# Minibinder mutations against a Cyanophyceae SDR family oxidoreductase

The target was an SDR family oxidoreductase from Cyanophyceae.

Target sequence: MIIVTGASSGIGKEVARLLAENVDASNLVVISRTDPEIVNSEWIKCDLSDSSELKELISALKLKVNRLDFIVHCAGVMKSQSSSSLGVDDAIESFMVNTIAPLCITSALSRQLAKSRGVAVVISSIASKLDIPGESIYSATKSALDKGFETLSADLSRLGITFLKIHPVMIDTPMTRLLTDSQRAYMHQQRTTKAEPSALDLAQFIVELRECNHFATGSSIYFGGIRR

Starting binder: DDDDDDDDDDDDEERRRRGDRRLRRLLRRYAPYIILVIPSPEAVEDQARNLGLRVTRGDRIYRLPFDDDDDDDDEVIVVLDNGDDADLLLL

Predicted complex (target, then binder):
């Protein structure tokens, strides 16, 4: 069994589409608010910002999933600070989607992951490590995700589960297209690797991680590097 | 609870070798795009050993070169996660 969250747009859609070409339909579950239209997948509708829907999703997944080979949490939201005052409801939504959902879903499926010696992947950001102007809540949610996932991986280390964090720098996606030209230029300057990644490069890399349960657990992968 | 351990030897060893070869190829392919942060020196050494890679240790930066005798700078860069982000900022 493979699970992809955030499958209706961005990196999650690319990952789910590539996975669907390579796995049986009964083995791919895609989770999103809207139908991602991924052939050879089972779509489960869920708003990850809604605590009742998240609880129902977790209960359904615990009953549905016997063995979990791979889970990748591609769902994320970033609220522009320049377009609105970030209020309490927007902050709660951001923490629910970016932090609480990936931690709670992964924890709840830890037995299913252990049975397969599976791989669990979260998509973080360089914003968890660097100050991104105007993105205080987004940066906080990704820092909290990093720490929570690190602690979860340490607590569950004996189960043979491979926990990985990916920190993309800047990749052309619907989320990054909302950035201003100055924010975009700042993100480009943070690159420290030899090559500039594309959304396809990241999606292909993620798909191949599904069989990499010999990767050192608790590792972080900076995709495109981090500021020097 | 009633798992029989007697069947583990050769099949598990071959499955492990296939998994290690796959991971080695993945890391080589994506090395120009990635920097790894691994939790401990022991984990770096274990990862390299399992993949048949040498470890070239610098000052808090580890390199895992692939055996390629061409002029390609073909290595994956590894930084140790000691809770201090200063090493990442130096890259």
């Amino acid at each position: 069994m493979i699970i992809v969250t955030g499958a209706s747009s961005g990196i999650g859609k690319e990952v789910a589409r590539l996975l669907a070409e390579n796995v049986d339909a009964s083995n791919l579950v895609v989770i999103s608010r809207t139908d991602p239209e991924i052939v050879n997948s089972e779509w489960i509708k869920c708003d990850l910002s809604d605590s009742s829907e998240l609880k129902e999703l977790i209960s359904a997944l615990k009953l549905k999933v016997n063995r979990l080979d791979f889970i990748v949490h591609c769902a994320g939201v970033m609220k522009s600070q320049s377009s609105s005052s970030l209020g309490v409801d927007d902050a709660i939504e951001s923490f629910m989607v970016n932090t609480i959902a990936p931690l709670c879903i992964t924890s709840a499926l830890s037995r299913q992951l252990a049975k397969s010696r599976g791989v669990a992947v979260v998509i973080s950001s360089i914003a968890s490590k660097l100050d991104i102007p105007g993105e205080s809540i987004y940066s906080a949610t990704k820092s909290a995700l990093d720490k929570g996932f690190e602690t979860l991986s340490a607590d569950l280390s004996r189960l043979g589960i491979t926990f990985l964090k990916i920190h993309p720098v800047m990749i052309d996606t619907p989320m990054t297209r909302l950035l201003t030209d100055s924010q975009r230029a700042y993100m480009h300057q943070q690159r420290t690797t030899k090559a500039e990644p594309s959304a396809l490069d990241l999606a292909q890399f993620i798909v191949e991680l599904r069989e990499c349960n010999h990767f050192a657990t608790g590792s972080s992968i900076y995709f495109g590097g981090i500021r020097r | 609870d009633d798992d029989d351990d007697d069947d583990d030897d050769d099949d598990d060893e071959e499955r492990r070798r296939r998994g290690d070869r796959r991971l080695r190829r993945l890391l080589r392919r994506y090395a120009p795009y990635i920097i790894l942060v691994i939790p401990s020196p022991e984990a770096v050494e274990d990862q390299a050993r399992n993949l048949g890679l040498r470890v070239t240790r610098g000052d808090r930066i580890y390199r895992l070169p692939f055996d390629d005798d061409d002029d390609d700078d073909d290595e994956v860069i590894v930084v140790l996660d000691n809770g201090d982000d200063a090493d990442l900022l130096l890259l």

All structures and outcomes here came from computational prediction, and none was measured.

## Leu36Ile and Ile38Met

With Leu36Ile and Ile38Met in its first strand, the binder was predicted to bind better than the starting design. Ile36 kept leucine's packing on target Phe215 but not on target Ile221, while Met38 settled against target Ala216, which isoleucine had only grazed. Isoleucine's preference for strands or methionine's reach may have helped. This candidate became the reference, the design on which further mutations were made and judged.

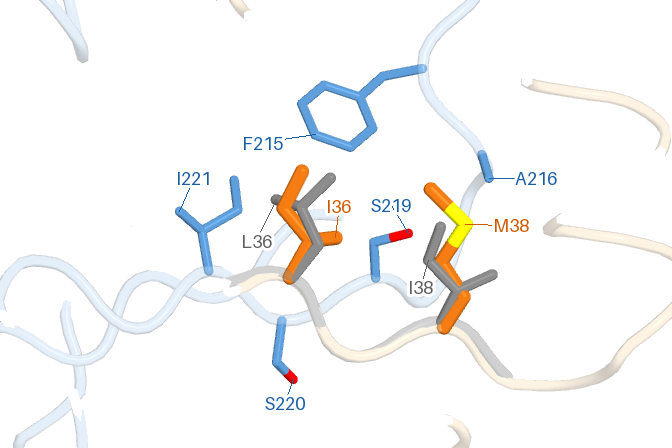
Leu36Ile and Ile38Met, with old side chains gray, new ones orange, and target residues including Phe215, Ala216 and Ile221 blue. Throughout, dashed lines are the polar contacts of just the one model drawn; the text follows the consensus of the predictions, so the two can differ.

## Ile34Trp and Leu88Trp

Ile34Trp and Leu88Trp were expected to reduce affinity sharply. In the first strand, Trp34 stayed on target Ile221 but exchanged target Phe223 for Phe205. In the third helix, Trp88 kept target Tyr222 and lost target Ile226. Tryptophan was perhaps too bulky at one or both sites.

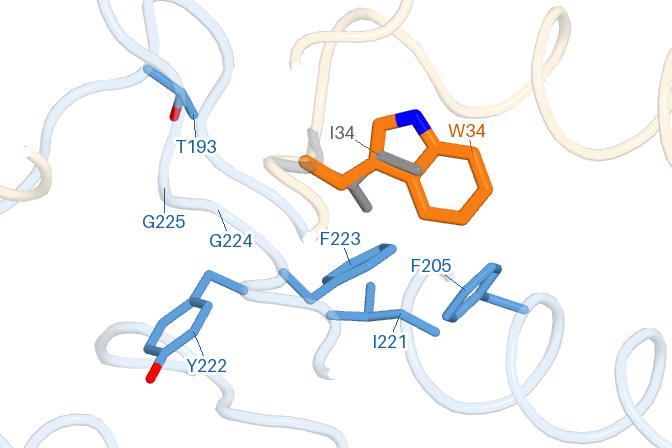
Ile34Trp beside target Phe205, Ile221 and Phe223.

## Gly19Tyr and Asp85Val

Gly19Tyr with Asp85Val left predicted affinity about unchanged, and the reference stood. Tyr19, in the first helix, only skimmed the target, as glycine had. Position 85, in the third helix, moved from target Lys129 to Tyr222, but binder Leu88 left that ring, possibly an even trade.

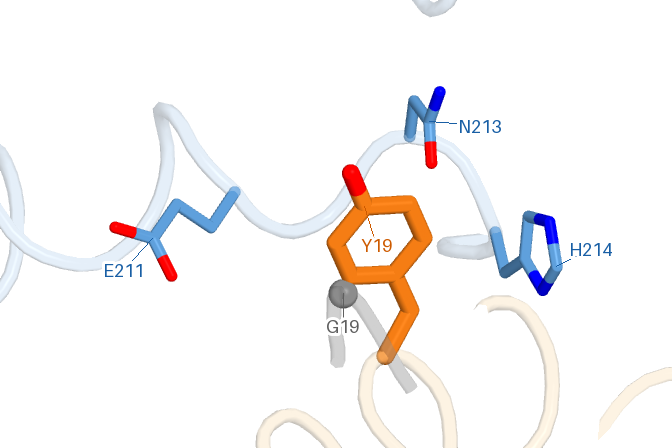
Gly19Tyr near target Glu211, Asn213 and His214.

## Ala31Arg, Pro32Asn and Asp85Val

The candidate combining Ala31Arg, Pro32Asn and Asp85Val was predicted to bind better and became the reference. At the end of the first helix, Arg31 made a backbone hydrogen bond to target Arg228, where alanine had had no steady partner. Asn32 also hydrogen-bonded to that arginine, replacing proline's backbone bond with target Ala195. Val85 again lay against target Tyr222. Its earlier neutral showing suggested a role for the other two mutations, though neither was tested alone.

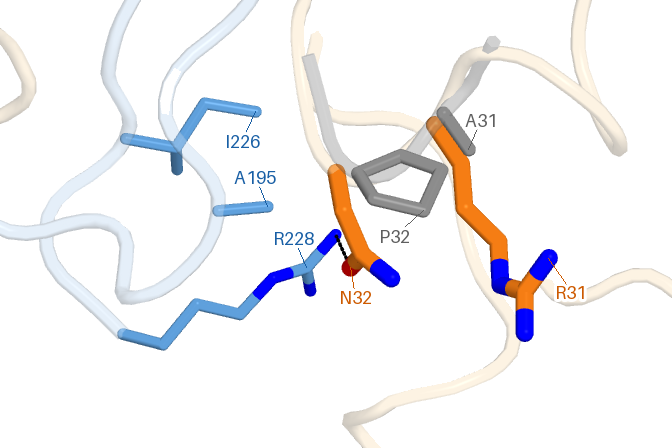
Pro32Asn and Ala31Arg with target Ala195, Ile226 and Arg228.

## Tyr30Asp and Gln47Met

Predicted binding was far worse after Tyr30Asp and Gln47Met. Tyr30, in the first helix, had rested on target Phe205 and Phe223, rings that the short, charged aspartate hardly reached. In the second helix, Met47 still met target Phe215 but lacked glutamine's hydrogen bonds to the backbone of target His214 and Ala216. The binder shifted, and either loss could have been responsible.

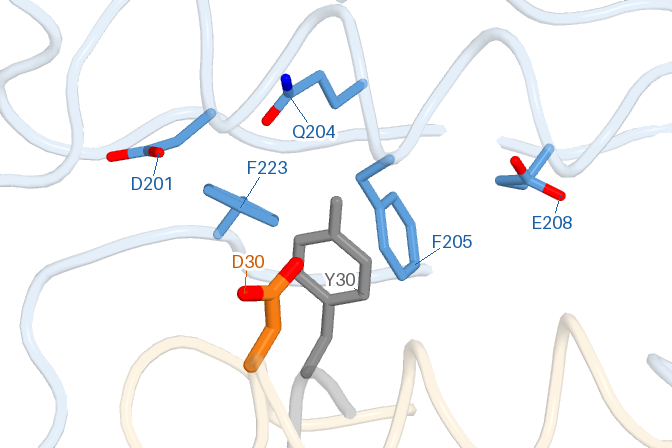
Tyr30Asp beside target Phe205, Glu208 and Phe223.

## Gly19Tyr and Leu91Gln

Together, Gly19Tyr and Leu91Gln were expected to reduce affinity. Both positions gained contacts: Tyr19 lay against target Asn213 and His214, and the terminal Gln91 engaged target Arg227 and Arg228. However, binder Arg31 and Glu75 lost their backbone hydrogen bonds to target Arg228, and binder Asp81 approached the like-charged target Glu150, which may have outweighed the gains.

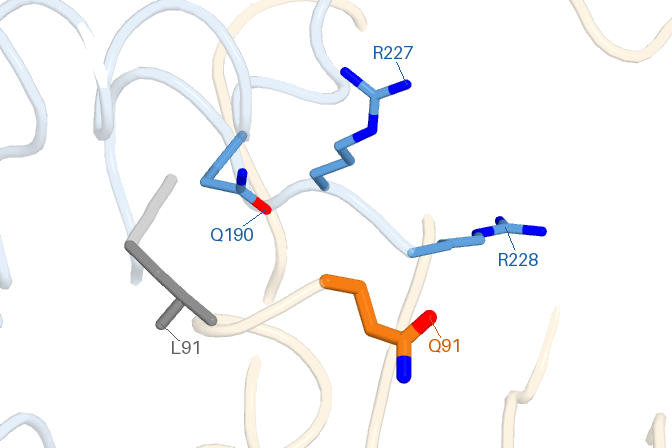
Leu91Gln near target Gln190, Arg227 and Arg228, with the old binder overlaid on the new pose.

## Leu26Ala and Ile34Val

A candidate with Leu26Ala and Ile34Val was predicted to bind worse. Ala26, in the first helix, still touched target Phe205 and Glu208, and Val34 retained target Phe205, Ile221 and Phe223. The smaller side chains probably filled this largely hydrophobic surface less well. Nearby, binder Leu27 came away from target Phe215.

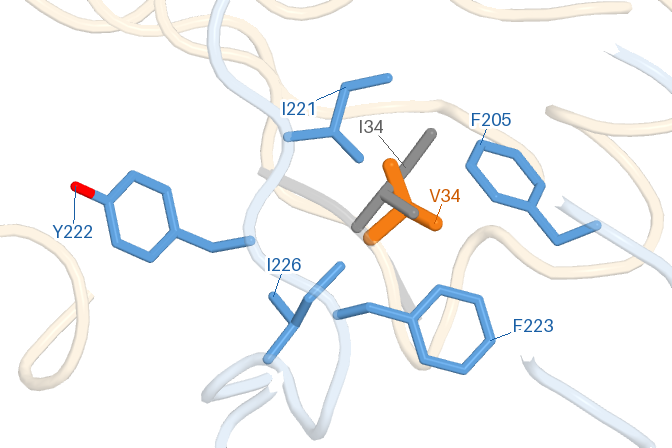
Ile34Val among target Phe205, Ile221 and Phe223.

## Arg31Glu and Glu75Arg

The charge reversals Arg31Glu and Glu75Arg were expected to reduce affinity. Both old residues had hydrogen-bonded to target Arg228, and Glu75, in the third strand, had also formed a salt bridge with it. Neither replacement held a steady target contact, and Arg75 may have been repelled by the target's arginine.

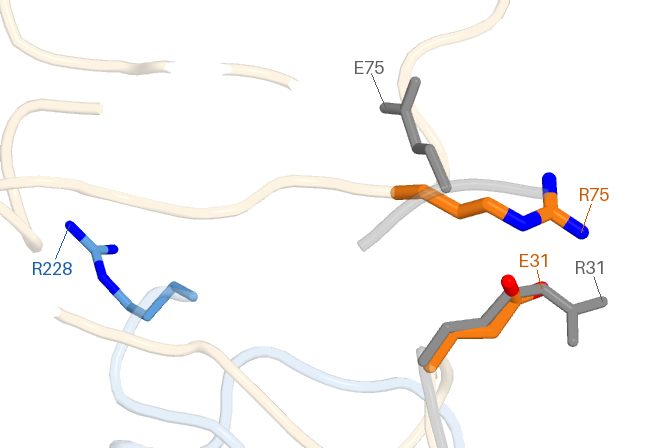
Arg31Glu and Glu75Arg around target Arg228.

## Leu23Pro and Leu88Gln

Leu23Pro with Leu88Gln gave a candidate predicted to bind much worse. Pro23 kept target Cys212 but lost target Phe215, while Gln88 lacked leucine's backbone hydrogen bond with target Arg227. Proline cannot donate a backbone hydrogen bond and may have distorted the first helix, consistent with the binder's shifted placement.

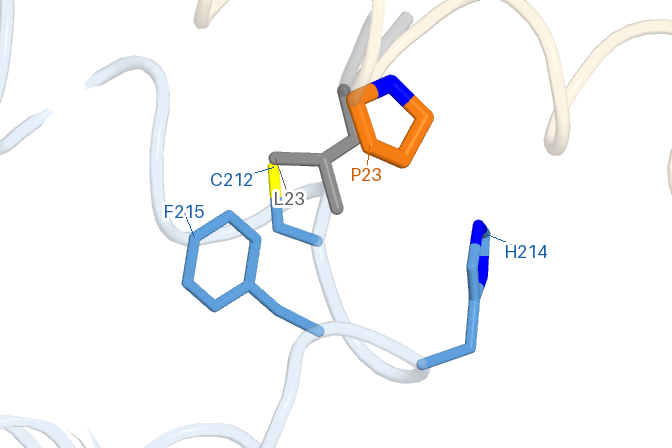
Leu23Pro beside target Cys212, His214 and Phe215.

## Tyr33Asn, Leu90Ala and Leu91Gln

Little change in affinity was expected from Tyr33Asn, Leu90Ala and Leu91Gln, which were not kept. At the end of the first helix, Asn33 gave up target Ala195 and Pro197 but preserved packing on target Phe223 and the backbone bond with target Gly224. In the tail, Ala90 lost target Gln190 and Arg191, and position 91 stayed peripheral. The lost packing appeared dispensable.

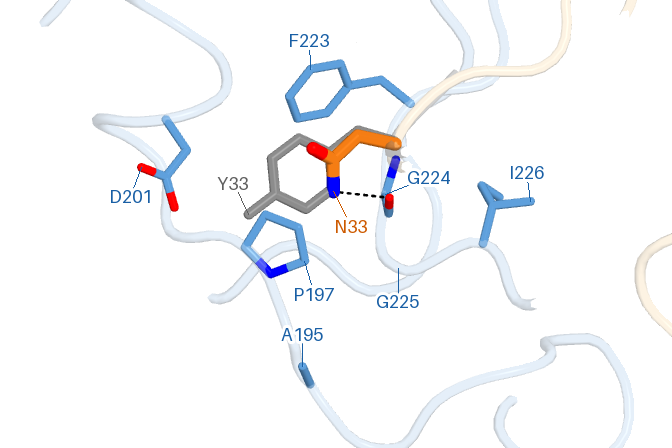
Tyr33Asn with target Ala195, Pro197, Phe223 and Gly224.

## Tyr33Arg and Glu75Pro

The Tyr33Arg and Glu75Pro candidate was predicted to bind about as well as the reference, which stayed. Arg33 traded packing on target Ala195 and Pro197 for a salt bridge with target Asp201, while Pro75 let go of target Arg228. One salt bridge may have compensated for the other, or neither mattered much.

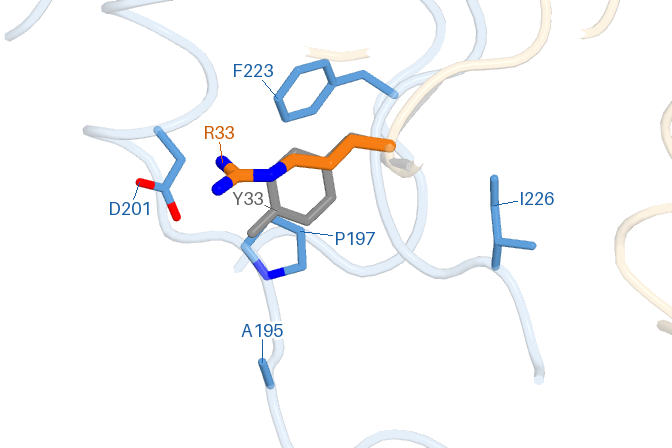
Tyr33Arg near target Pro197, Asp201 and Phe223.

## Tyr33Trp and Ile36Gln

A large reduction in affinity was expected from Tyr33Trp and Ile36Gln. Trp33 retained most of tyrosine's contacts. Gln36 added a hydrogen bond to target Ser219 but placed a polar side chain against target Phe215. That mismatch was a plausible cause, as was the loss of hydrogen bonds from binder Arg31 and Asn32 to target Arg228.

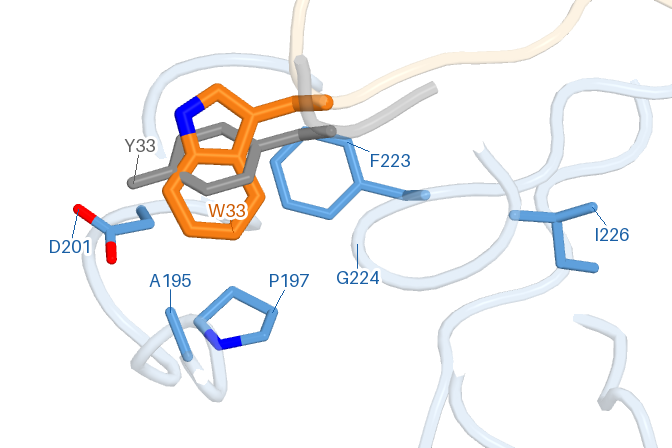
Tyr33Trp beside target Pro197, Phe223 and Gly224.

## Gly19Tyr, Glu75Tyr and Ala86Leu

With Gly19Tyr, Glu75Tyr and Ala86Leu, the binder was predicted to bind worse. Tyr19 merely brushed the target, and position 86, in the third helix, had no lasting contact before or after. Tyr75 lost glutamate's hold on target Arg228, and binder Arg31 and Asn32 lost their bonds to it too, which together may explain the decline.

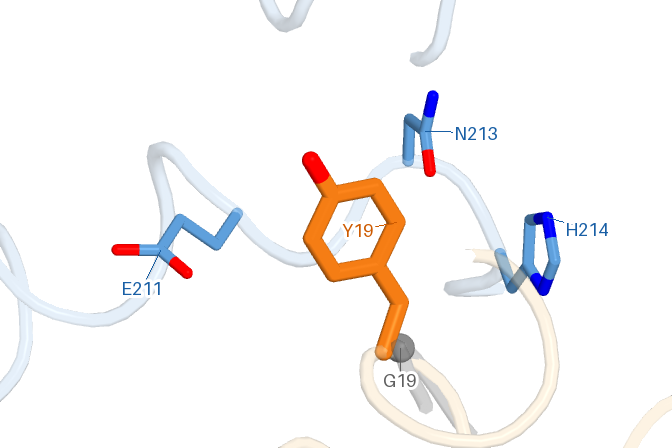
Gly19Tyr alongside target Glu211, Asn213 and His214.

## Tyr33Arg, Ile35Val and Glu75Gln

Tyr33Arg, Ile35Val and Glu75Gln made little difference to predicted binding and were not carried forward. Arg33 again paired with target Asp201 as position 75 lost its salt bridge with target Arg228. In the first strand, Val35, branched like isoleucine, preserved both the backbone bond with target Tyr222 and the packing on target Ile226.

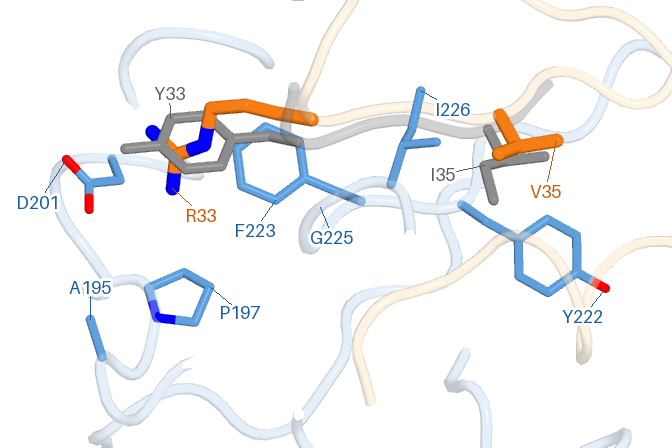
Tyr33Arg and Ile35Val with target Asp201, Tyr222 and Ile226.

## Tyr33Phe and Gln47Tyr

The pair Tyr33Phe and Gln47Tyr was expected to reduce affinity greatly. Phe33 lost only target Ala195, a contact that neutral candidates had also shed. Tyr47 lay against target Phe215 and Ala216 without glutamine's hydrogen bonds to the target backbone, making it the likelier cause, although it was not isolated.

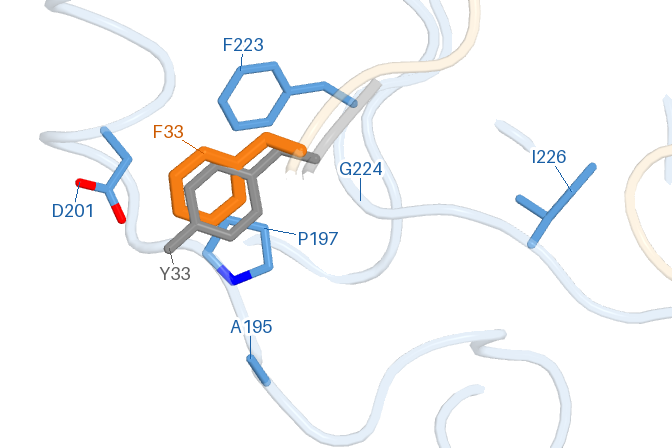
Tyr33Phe near target Ala195, Pro197 and Phe223.

## Ile35Ala, Glu75Arg and Leu91Glu

Binding was predicted to be worse with Ile35Ala, Glu75Arg and Leu91Glu. Ala35 kept the backbone bond with target Tyr222 but, unlike valine, no longer reached target Ile226. Arg75 again lost target Arg228, and Glu91 found no steady partner where leucine had made only glancing contact. The first two losses seemed likelier to matter.

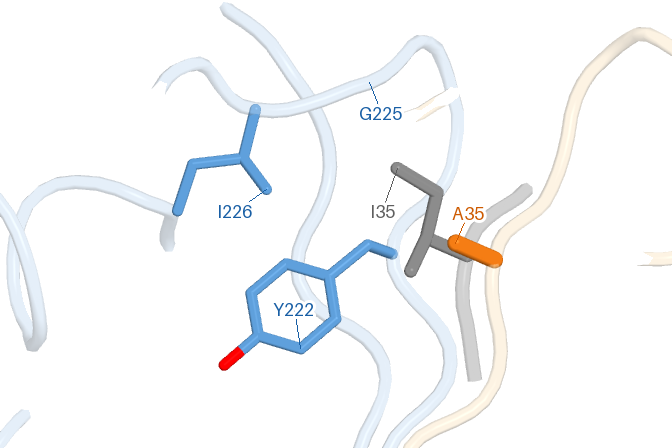
Ile35Ala beside target Tyr222, Gly225 and Ile226.

## Met38Ile and Ile77Glu

The candidate carrying Met38Ile and Ile77Glu was predicted to bind far worse. Ile38 still met target Ala216, and Glu77, in the third strand, gained a salt bridge with target Arg228. These local contacts did not explain the result. The binder did shift, however, breaking the bonds from its Arg31 and Asn32 to target Arg228 and pulling its Ile35 off target Ile226.

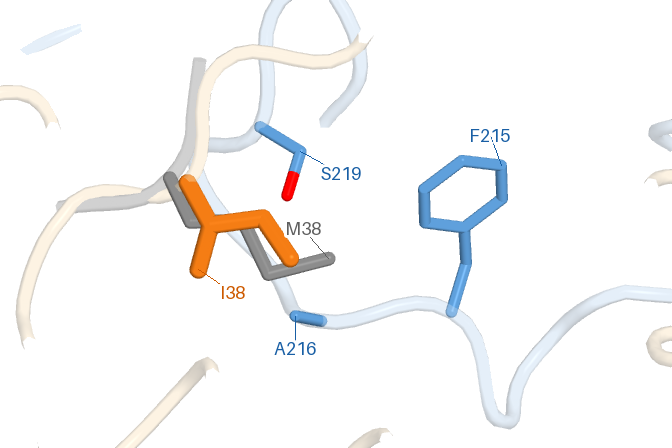
Met38Ile with target Phe215, Ala216 and Ser219.

## Ala31Arg, Pro32Asn, Leu36Ile, Ile38Met and Asp85Val together

The best design overall was the fourth candidate, which carried these five mutations. It was predicted to bind far better than the starting design, with a confidently modelled interface.

Final binder: DDDDDDDDDDDDEERRRRGDRRLRRLLRRYRNYIIIVMPSPEAVEDQARNLGLRVTRGDRIYRLPFDDDDDDDDEVIVVLDNGDVADLLLL

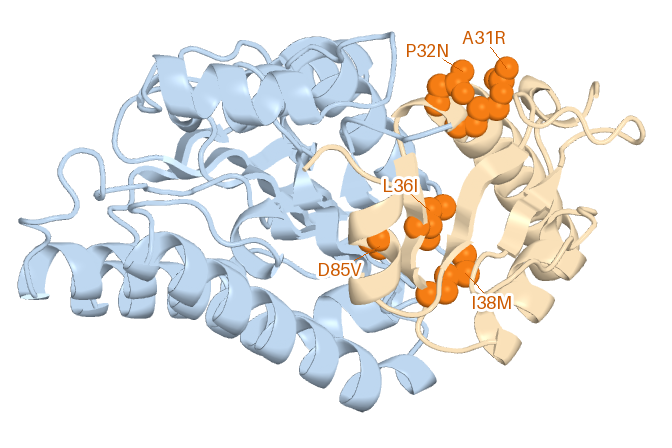
The whole final complex, with the target pale blue, the binder pale orange and side chains that differ from the start as orange spheres.

## What the predictions favored

The predictions favored a binder whose backbone at positions 33, 35 and 37 paired with target Gly224, Tyr222 and Ser220. Alongside, binder Leu23, Leu26, Leu27, Tyr30, Ile34 and Ile36 covered the hydrophobic surface around target Phe205, Phe215, Ile221 and Phe223. Because mutations came in groups, individual preferences remained inferences: leucine at binder positions 23 and 26, an aromatic ring at 30, isoleucine at 34 and 36, isoleucine or valine at 35, and methionine at 38.

The favored polar contacts ran from binder Gln47 to the backbone of target His214 and Ala216, and from binder Asn32 to target Arg228, with binder Glu75 a more replaceable partner for that arginine. The side chain at binder position 33 and the tail tolerated some variation, and tyrosine at 19 brought no evident benefit. The predictions argued against shrinking, overfilling or adding polarity to the hydrophobic cluster, placing proline in the middle of the first helix, removing the amide at 47, or putting arginine at 75.